# Side-chain swaps in an antibody against ycf53

Our target was the uncharacterized protein ycf53 from Cyanidium caldarium: MNRIRFISLILNLDSCDSNIQEYSRLAYVHDLNKLMDENFVSLLLIILKLAKNSKRLQPTYHNVYLFNLLKSYALSEIDGYVLGHFSRGFVNTLMHYKNAQYETLESLLSANNFFEANKFTQQILLELAGEQSKQRNWMYFTDVHSINHQSVSDLNHLWELYSQGNFGFSIQKRIWISVNKNWKKFWKKIGWINSNSKWLKYPGEFMWAVNAPPGHLPLFNQLRGVYVLEFIFDYYL

We started from this antibody Fv, numbered sequentially along each chain: VH: QVQLVQSGAEVKKPGASVKVSCETSGYTFTSYGISWVRQAPGHGLEWMGWIIAYFGDTNYAQKLQGRVTMTTDTSTSTAYMELRSLRSDDTAVYYCARDEWFGESAFDIWGQGTLVTVSS VL: DIQMTQSPSSVSASVGDRVTITCRASQGISSWLAWFQHKPGKAPKLLIYSASSLQSGVPSRFSGSGSGTDFTLTISSLQPEDFATYYCQQYNRYPLTFGQGTRLEIK

The two are predicted to dock like this:
Amino acid sequence: MNRIRFISLILNLDSCDSNIQEYSRLAYVHDLNKLMDENFVSLLLIILKLAKNSKRLQPTYHNVYLFNLLKSYALSEIDGYVLGHFSRGFVNTLMHYKNAQYETLESLLSANNFFEANKFTQQILLELAGEQSKQRNWMYFTDVHSINHQSVSDLNHLWELYSQGNFGFSIQKRIWISVNKNWKKFWKKIGWINSNSKWLKYPGEFMWAVNAPPGHLPLFNQLRGVYVLEFIFDYYL
Amino acid sequence: QVQLVQSGAEVKKPGASVKVSCETSGYTFTSYGISWVRQAPGHGLEWMGWIIAYFGDTNYAQKLQGRVTMTTDTSTSTAYMELRSLRSDDTAVYYCARDEWFGESAFDIWGQGTLVTVSS
Amino acid sequence: DIQMTQSPSSVSASVGDRVTITCRASQGISSWLAWFQHKPGKAPKLLIYSASSLQSGVPSRFSGSGSGTDFTLTISSLQPEDFATYYCQQYNRYPLTFGQGTRLEIK
């Protein structure tokens, strides 16, 4: 019974979509560690490979979490062989992202290395904005217009999936709208400024874990104004 | 080619105010912050606070709260530090330094320093 | 506030000597530590950032190491222009704080 529910969650086959209980699913998934044995792990990996081949599997933060869990239990040669078909990363494999840098970003996120994932996200954005932004090591405000819409969407999708819906530009946008687009209220709500409205010191005063405030990551440098982030919110999300 | 050029030395009496300027060139002024650091004779370096050039947001050392005001003028790419109610122990060389809030580096470019002498 | 304590307070050394200066933070600062060289009448000069990264234009005889609370600046072969006061500075959190300085003097 619990194993059948596990299979349903990892395959995203639960069609009872009442916007249910995303937190409840997550808590239930955390308890599922007790169901793992080597035969069930191998079965799930084989099922995932077959579902991948049928092109019906879509990534969710549930199955991203469950896949990482399966990887931690995978010991057999057949498990290693099946995992080889996801060598680009679970999400990258399922979504066929075109930018090879998203494989590195996914690897950092899957390891909960949010500090390096954040730094790498800044590097990706600079490269997408053009050679001059990359060489300057910061984005001039007009450079944002050169960024491909899909690239921002894909980058955001990875952040959402590997943070259990806590991080990403989309989460930041939602919070920004919820405070009537007031930037200081937004920065305080996502934890970039403290209760005294003072900017936190990068990097030591920021939180590099999933328990940070909703929307806390990825960081975006505000010293150069709000235009770039506002453009991302308004036009790319 | 990045430069921070500060105003000249000043002599003040106790209770007066001083306003030191820091004119920047060779980079986009509104893309960085400015920190102020001072050194009293015979003492080490002391961070006073910083200002975001774009927003004018500040963070002052607690010791100086209420006596210091940092401002910017984006039209001239200049930062200012004003210290009020001067005391003899405010005699120091005052430096501005370029501050990169969102980076791994420290103060990479400094002004030449401004000597402020507070004496009766 | 994070207190930064340097040791020694001064060092007498000869050209060609290897010099080591230490810096201890009152609490963990990861690798967010810089070293500055300061000569009378001049602005401080950044030597090392992120505990061990050499600033552009700084000679390779300067090196930094450490993480957490204990950090070291090393000058591998002292040159005449290296006689100065050296400061460590933490930039892990506000307020930014400096060590009290180490004066490096010619023997």

All structures and outcomes here were predicted rather than measured, and real binding may differ.

## Round 1: heavy-chain F102Q and E104M

We began in CDR-H3, where heavy-chain F102 lay against target Q122, Y202, L219 and N221, and heavy-chain E104 formed a salt bridge with target K119. Swapping in F102Q and E104M brought a large predicted loss.

The antibody could no longer be placed reliably, so we had no new contacts to read. Losing a hydrophobic anchor, a charge pair or both may have been responsible. The starting sequence remained our working design.

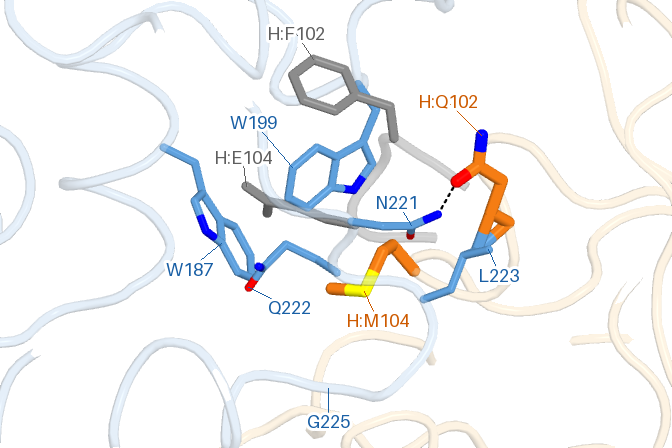
Heavy-chain F102Q and E104M, with the old binder overlaid on the new pose, old side chains gray, new ones orange, and target residues including W199, N221 and L223 blue. Here and below, any dashes link polar atoms that lie close in one sampled model; only those that persist from model to model count as bonds in the text.

## Round 2: heavy-chain I52V, A106D and I109Y

Heavy-chain I52, in CDR-H2, touched target W199 and L223, while heavy-chain A106 and I109, in CDR-H3, had no steady partners. Together, I52V, A106D and I109Y gave a predicted gain and entered the working design.

The valine kept only target L223, and the tyrosine made no lasting contact. The aspartate formed a salt bridge with target K201, a plausible contributor, though we could not credit it alone.

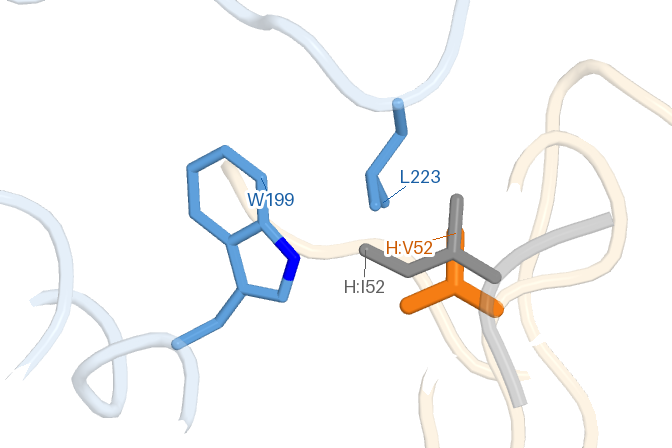
Heavy-chain I52V with target W199 and L223.

## Round 3: heavy-chain Y54W and light-chain N92L

Heavy-chain Y54, in CDR-H2, rested on target R224 and G225; light-chain N92, in CDR-L3, grazed target K201, G204 and E205. With Y54W and N92L, the prediction hardly moved, and we kept neither.

The leucine met target P203 and G204, with a backbone hydrogen bond to the latter, but the tryptophan lost target R224. Perhaps those effects cancelled.

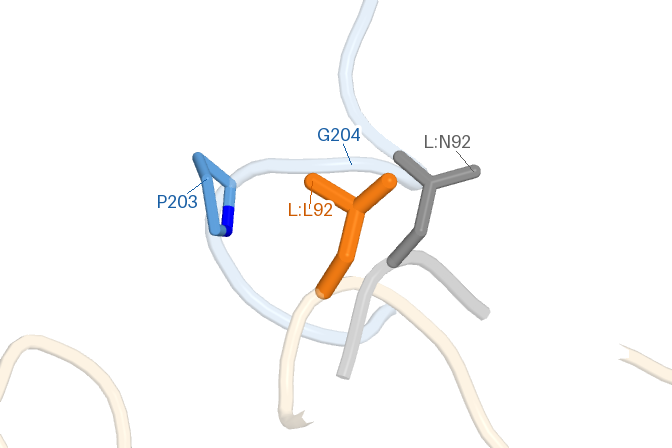
Light-chain N92L with target P203 and G204.

## Round 4: heavy-chain Y54I and F102W

Next, heavy-chain Y54I replaced the ring on target R224 and G225, while F102W enlarged the one against target Y202, L219, F220 and N221. Neither gain nor loss was predicted, so the working design stood.

The tryptophan reached further, including to target W192, W199 and F206, while the isoleucine only skimmed its neighbours. Extra packing at one site may have offset looser packing at the other.

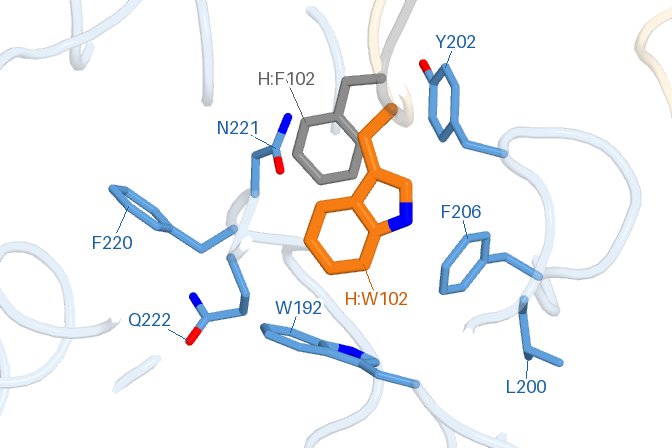
Heavy-chain F102W among target residues including W192, Y202, F206 and F220.

## Round 5: heavy-chain V52T

What about a hydroxyl where heavy-chain V52 touched target L223? V52T left the prediction essentially unchanged and was not retained. Threonine held the same contact, probably because its branched shape resembles valine's.

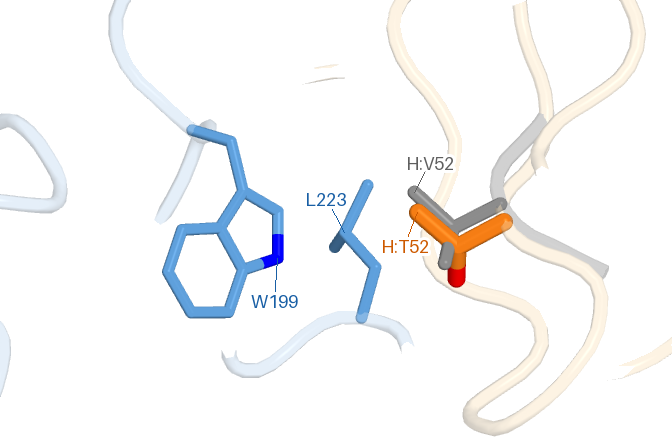
Heavy-chain V52T with target W199 and L223.

## Round 6: heavy-chain V52S, E104Y and S105E

Heavy-chain V52S shortened the side chain on target L223, E104Y replaced the charged partner of target K119, and S105E altered a CDR-H3 residue without steady contacts. The prediction came out level, and we set all three aside.

The serine still touched target L223, and the new glutamate found no partner. The tyrosine lay against target F115, K119 and Y202, hydrogen-bonding to the last, which may have repaid the missing salt bridge.

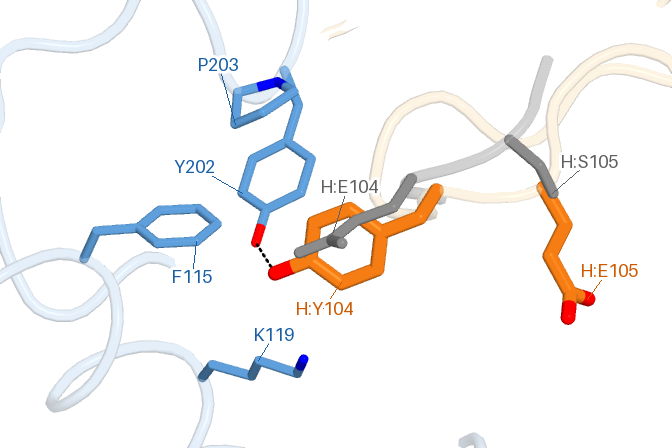
Heavy-chain E104Y and S105E with target F115, K119, Y202 and P203.

## Round 7: heavy-chain V52I and Y109I

Heavy-chain V52 contacted target L223, and heavy-chain Y109 had no steady partner. Restoring the originals through V52I and Y109I produced a probable predicted loss, so the working design stayed.

Heavy-chain I52 regained target W199, but the pose shifted and the salt bridge to target K119 disappeared. Since heavy-chain D106 was still present, it may not have explained the whole gain in round 2.

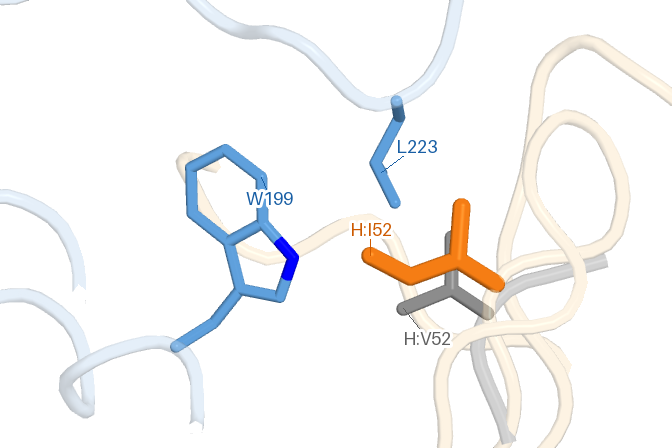
Heavy-chain V52I with target W199 and L223.

## Round 8: heavy-chain V52S and G103H

Here heavy-chain V52S, at the contact with target L223, came with G103H, at a CDR-H3 glycine that brushed target Y202. A slight predicted gain followed, and we carried both forward.

The serine now only grazed target L223, as the histidine did target N137 and Y202. Such faint contacts did not explain the gain.

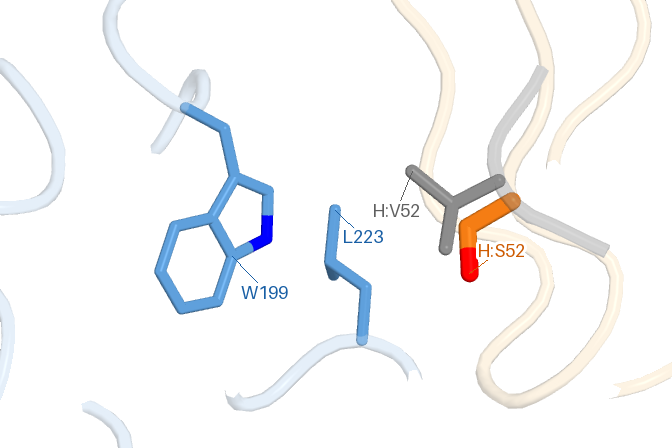
Heavy-chain V52S with target W199 and L223.

## Round 9: heavy-chain G33T, H103S and S105N

Heavy-chain G33, in CDR-H1, and S105 lacked steady contacts, while heavy-chain H103 skimmed target N137 and Y202. G33T, H103S and S105N made no clear predicted difference and were dropped.

The threonine brushed target L223, the serine brushed target Y202, and the asparagine stayed unengaged. These positions seemed peripheral.

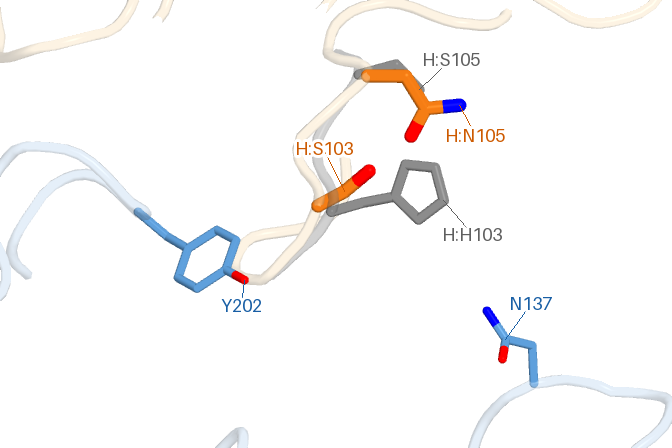
Heavy-chain H103S and S105N with target N137 and Y202.

## Round 10: heavy-chain S52W, light-chain Y91W and Y94E

Heavy-chain S52 grazed target L223. In CDR-L3, light-chain Y91 grazed target K201 and Y202, while light-chain Y94 leaned on target K201 and hydrogen-bonded through its backbone to target E205. After S52W, Y91W and Y94E, the prediction was much the same, and we adopted none.

Heavy-chain W52 covered target W199 and L223, but heavy-chain W50 and W101 lost that leucine, suggesting that bulk merely redistributed the packing. Light-chain W91 reached target P203, and light-chain E94 preserved the tyrosine's contacts.

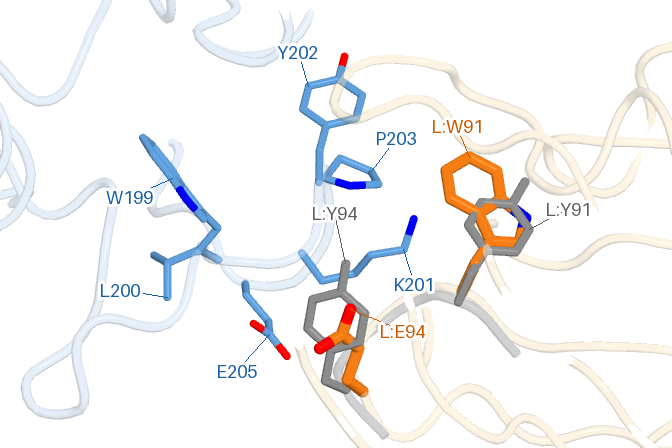
Light-chain Y94E and Y91W with target residues including K201, P203 and E205.

## Round 11: heavy-chain F102L, H103S and S105N, light-chain N92H

Heavy-chain F102 sat among target Y202, F206, L219, F220 and N221. Heavy-chain H103 and light-chain N92 touched the target only faintly, and heavy-chain S105 had no steady contact. Combining F102L, H103S, S105N and N92H yielded a predicted gain and a new working design.

The leucine kept the ring's partners, while the serine and asparagine remained marginal. The histidine settled on target G204 and made a backbone hydrogen bond with target E205. Heavy-chain W101 also picked up target W192. Given round 9, the leucine or histidine seemed the likelier cause, perhaps through a closer fit.

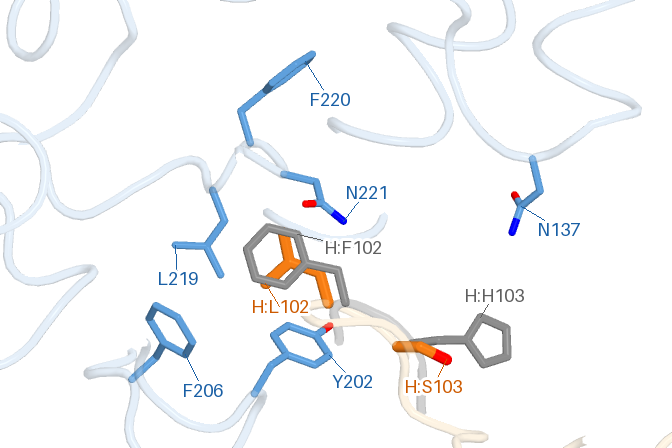
Heavy-chain F102L and H103S with target residues including Y202, F206, L219 and F220.

## Round 12: light-chain Y94W

Light-chain Y94W enlarged the residue contacting target K201 and E205. We saw no appreciable predicted change and kept the tyrosine.

Tryptophan preserved both contacts and added a hydrogen bond to the backbone of target W199. That bond may simply have replaced one to water.

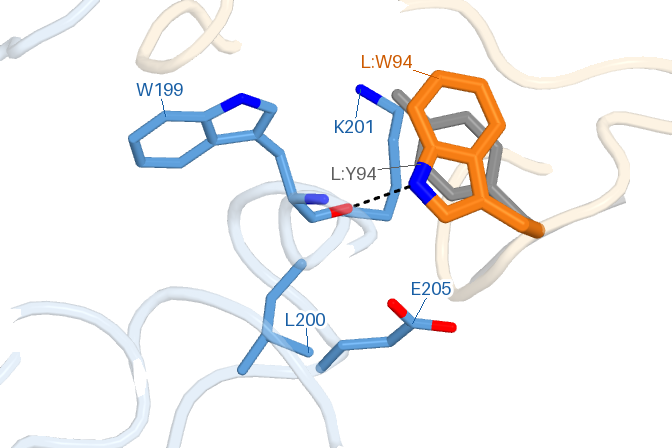
Light-chain Y94W with target W199, L200, K201 and E205.

## Round 13: light-chain S50K and H92N

Light-chain S50, in CDR-L2, had no steady partner, whereas light-chain H92 engaged target G204 and E205. The prediction held steady with S50K and H92N, and neither was kept.

The lysine sat near the like charge of target K119, apparently at little cost. The asparagine lost the packing on target G204 but retained the backbone bond, suggesting that histidine was dispensable.

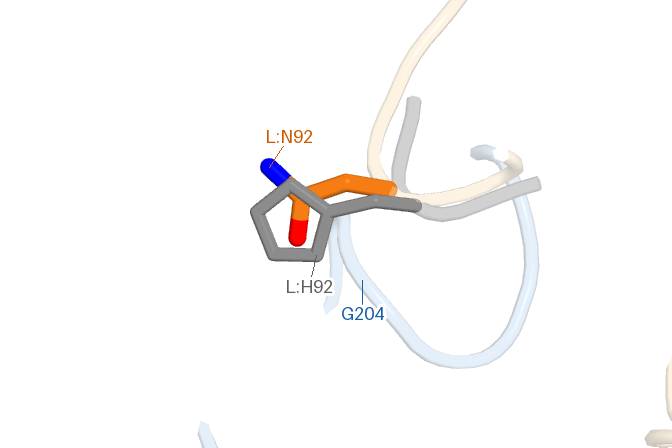
Light-chain H92N with target G204.

## Round 14: heavy-chain W101L and light-chain H92S

Heavy-chain W101, in CDR-H3, nestled among target W192, W199, F206, N221 and L223 and hydrogen-bonded to the backbone of target L200. Light-chain H92 still met target G204 and E205. W101L with H92S led to a predicted loss, and we discarded both.

The leucine kept only its packing on target L223 and made a backbone bond to target N221. The serine bonded through its backbone to target G204 and E205. Because that light-chain position had tolerated other swaps, the missing indole ring was the likelier cause.

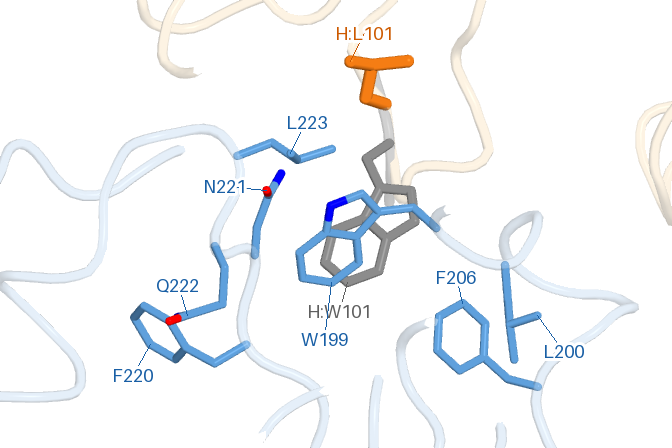
Heavy-chain W101L with target residues including W199, L200, F206 and L223.

## What this target wanted from a binder

The best design came from round 11, a large predicted gain over the start. It carried heavy-chain I52S, F102L, G103S, S105N, A106D and I109Y, plus light-chain N92H.

Its sequence was: VH: QVQLVQSGAEVKKPGASVKVSCETSGYTFTSYGISWVRQAPGHGLEWMGWISAYFGDTNYAQKLQGRVTMTTDTSTSTAYMELRSLRSDDTAVYYCARDEWLSENDFDYWGQGTLVTVSS VL: DIQMTQSPSSVSASVGDRVTITCRASQGISSWLAWFQHKPGKAPKLLIYSASSLQSGVPSRFSGSGSGTDFTLTISSLQPEDFATYYCQQYHRYPLTFGQGTRLEIK

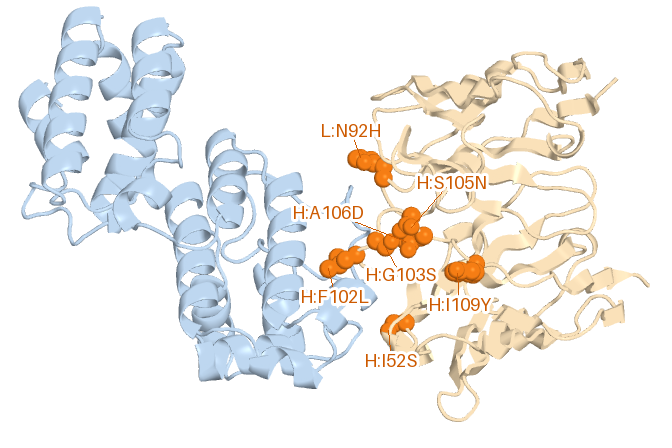
The whole final complex, with the target pale blue, the binder pale orange, and side chains differing from the start as orange spheres.

So what did the predictions favor? At the centre, they favored hydrophobic CDR-H3 residues against the target's aromatic-rich loops: tryptophan at heavy-chain 101, and leucine or an aromatic at 102. Nearby, acidic heavy-chain E104 and D106 paired with target K119 and K201, although tyrosine appeared acceptable in place of the glutamate.

Around that core, heavy-chain W50, Y54 and F55 enclosed target L223, and light-chain W32 covered target F115 and P203. Heavy-chain 52 followed no simple size rule, and light-chain 92 and 94 accepted varied side chains while their backbones made hydrogen bonds.

The predictions argued against shrinking heavy-chain W101, or making heavy-chain 102 polar while removing the charge at 104, though both warnings came from combined swaps. Extra bulk or an extra hydrogen bond did not by itself ensure a predicted gain.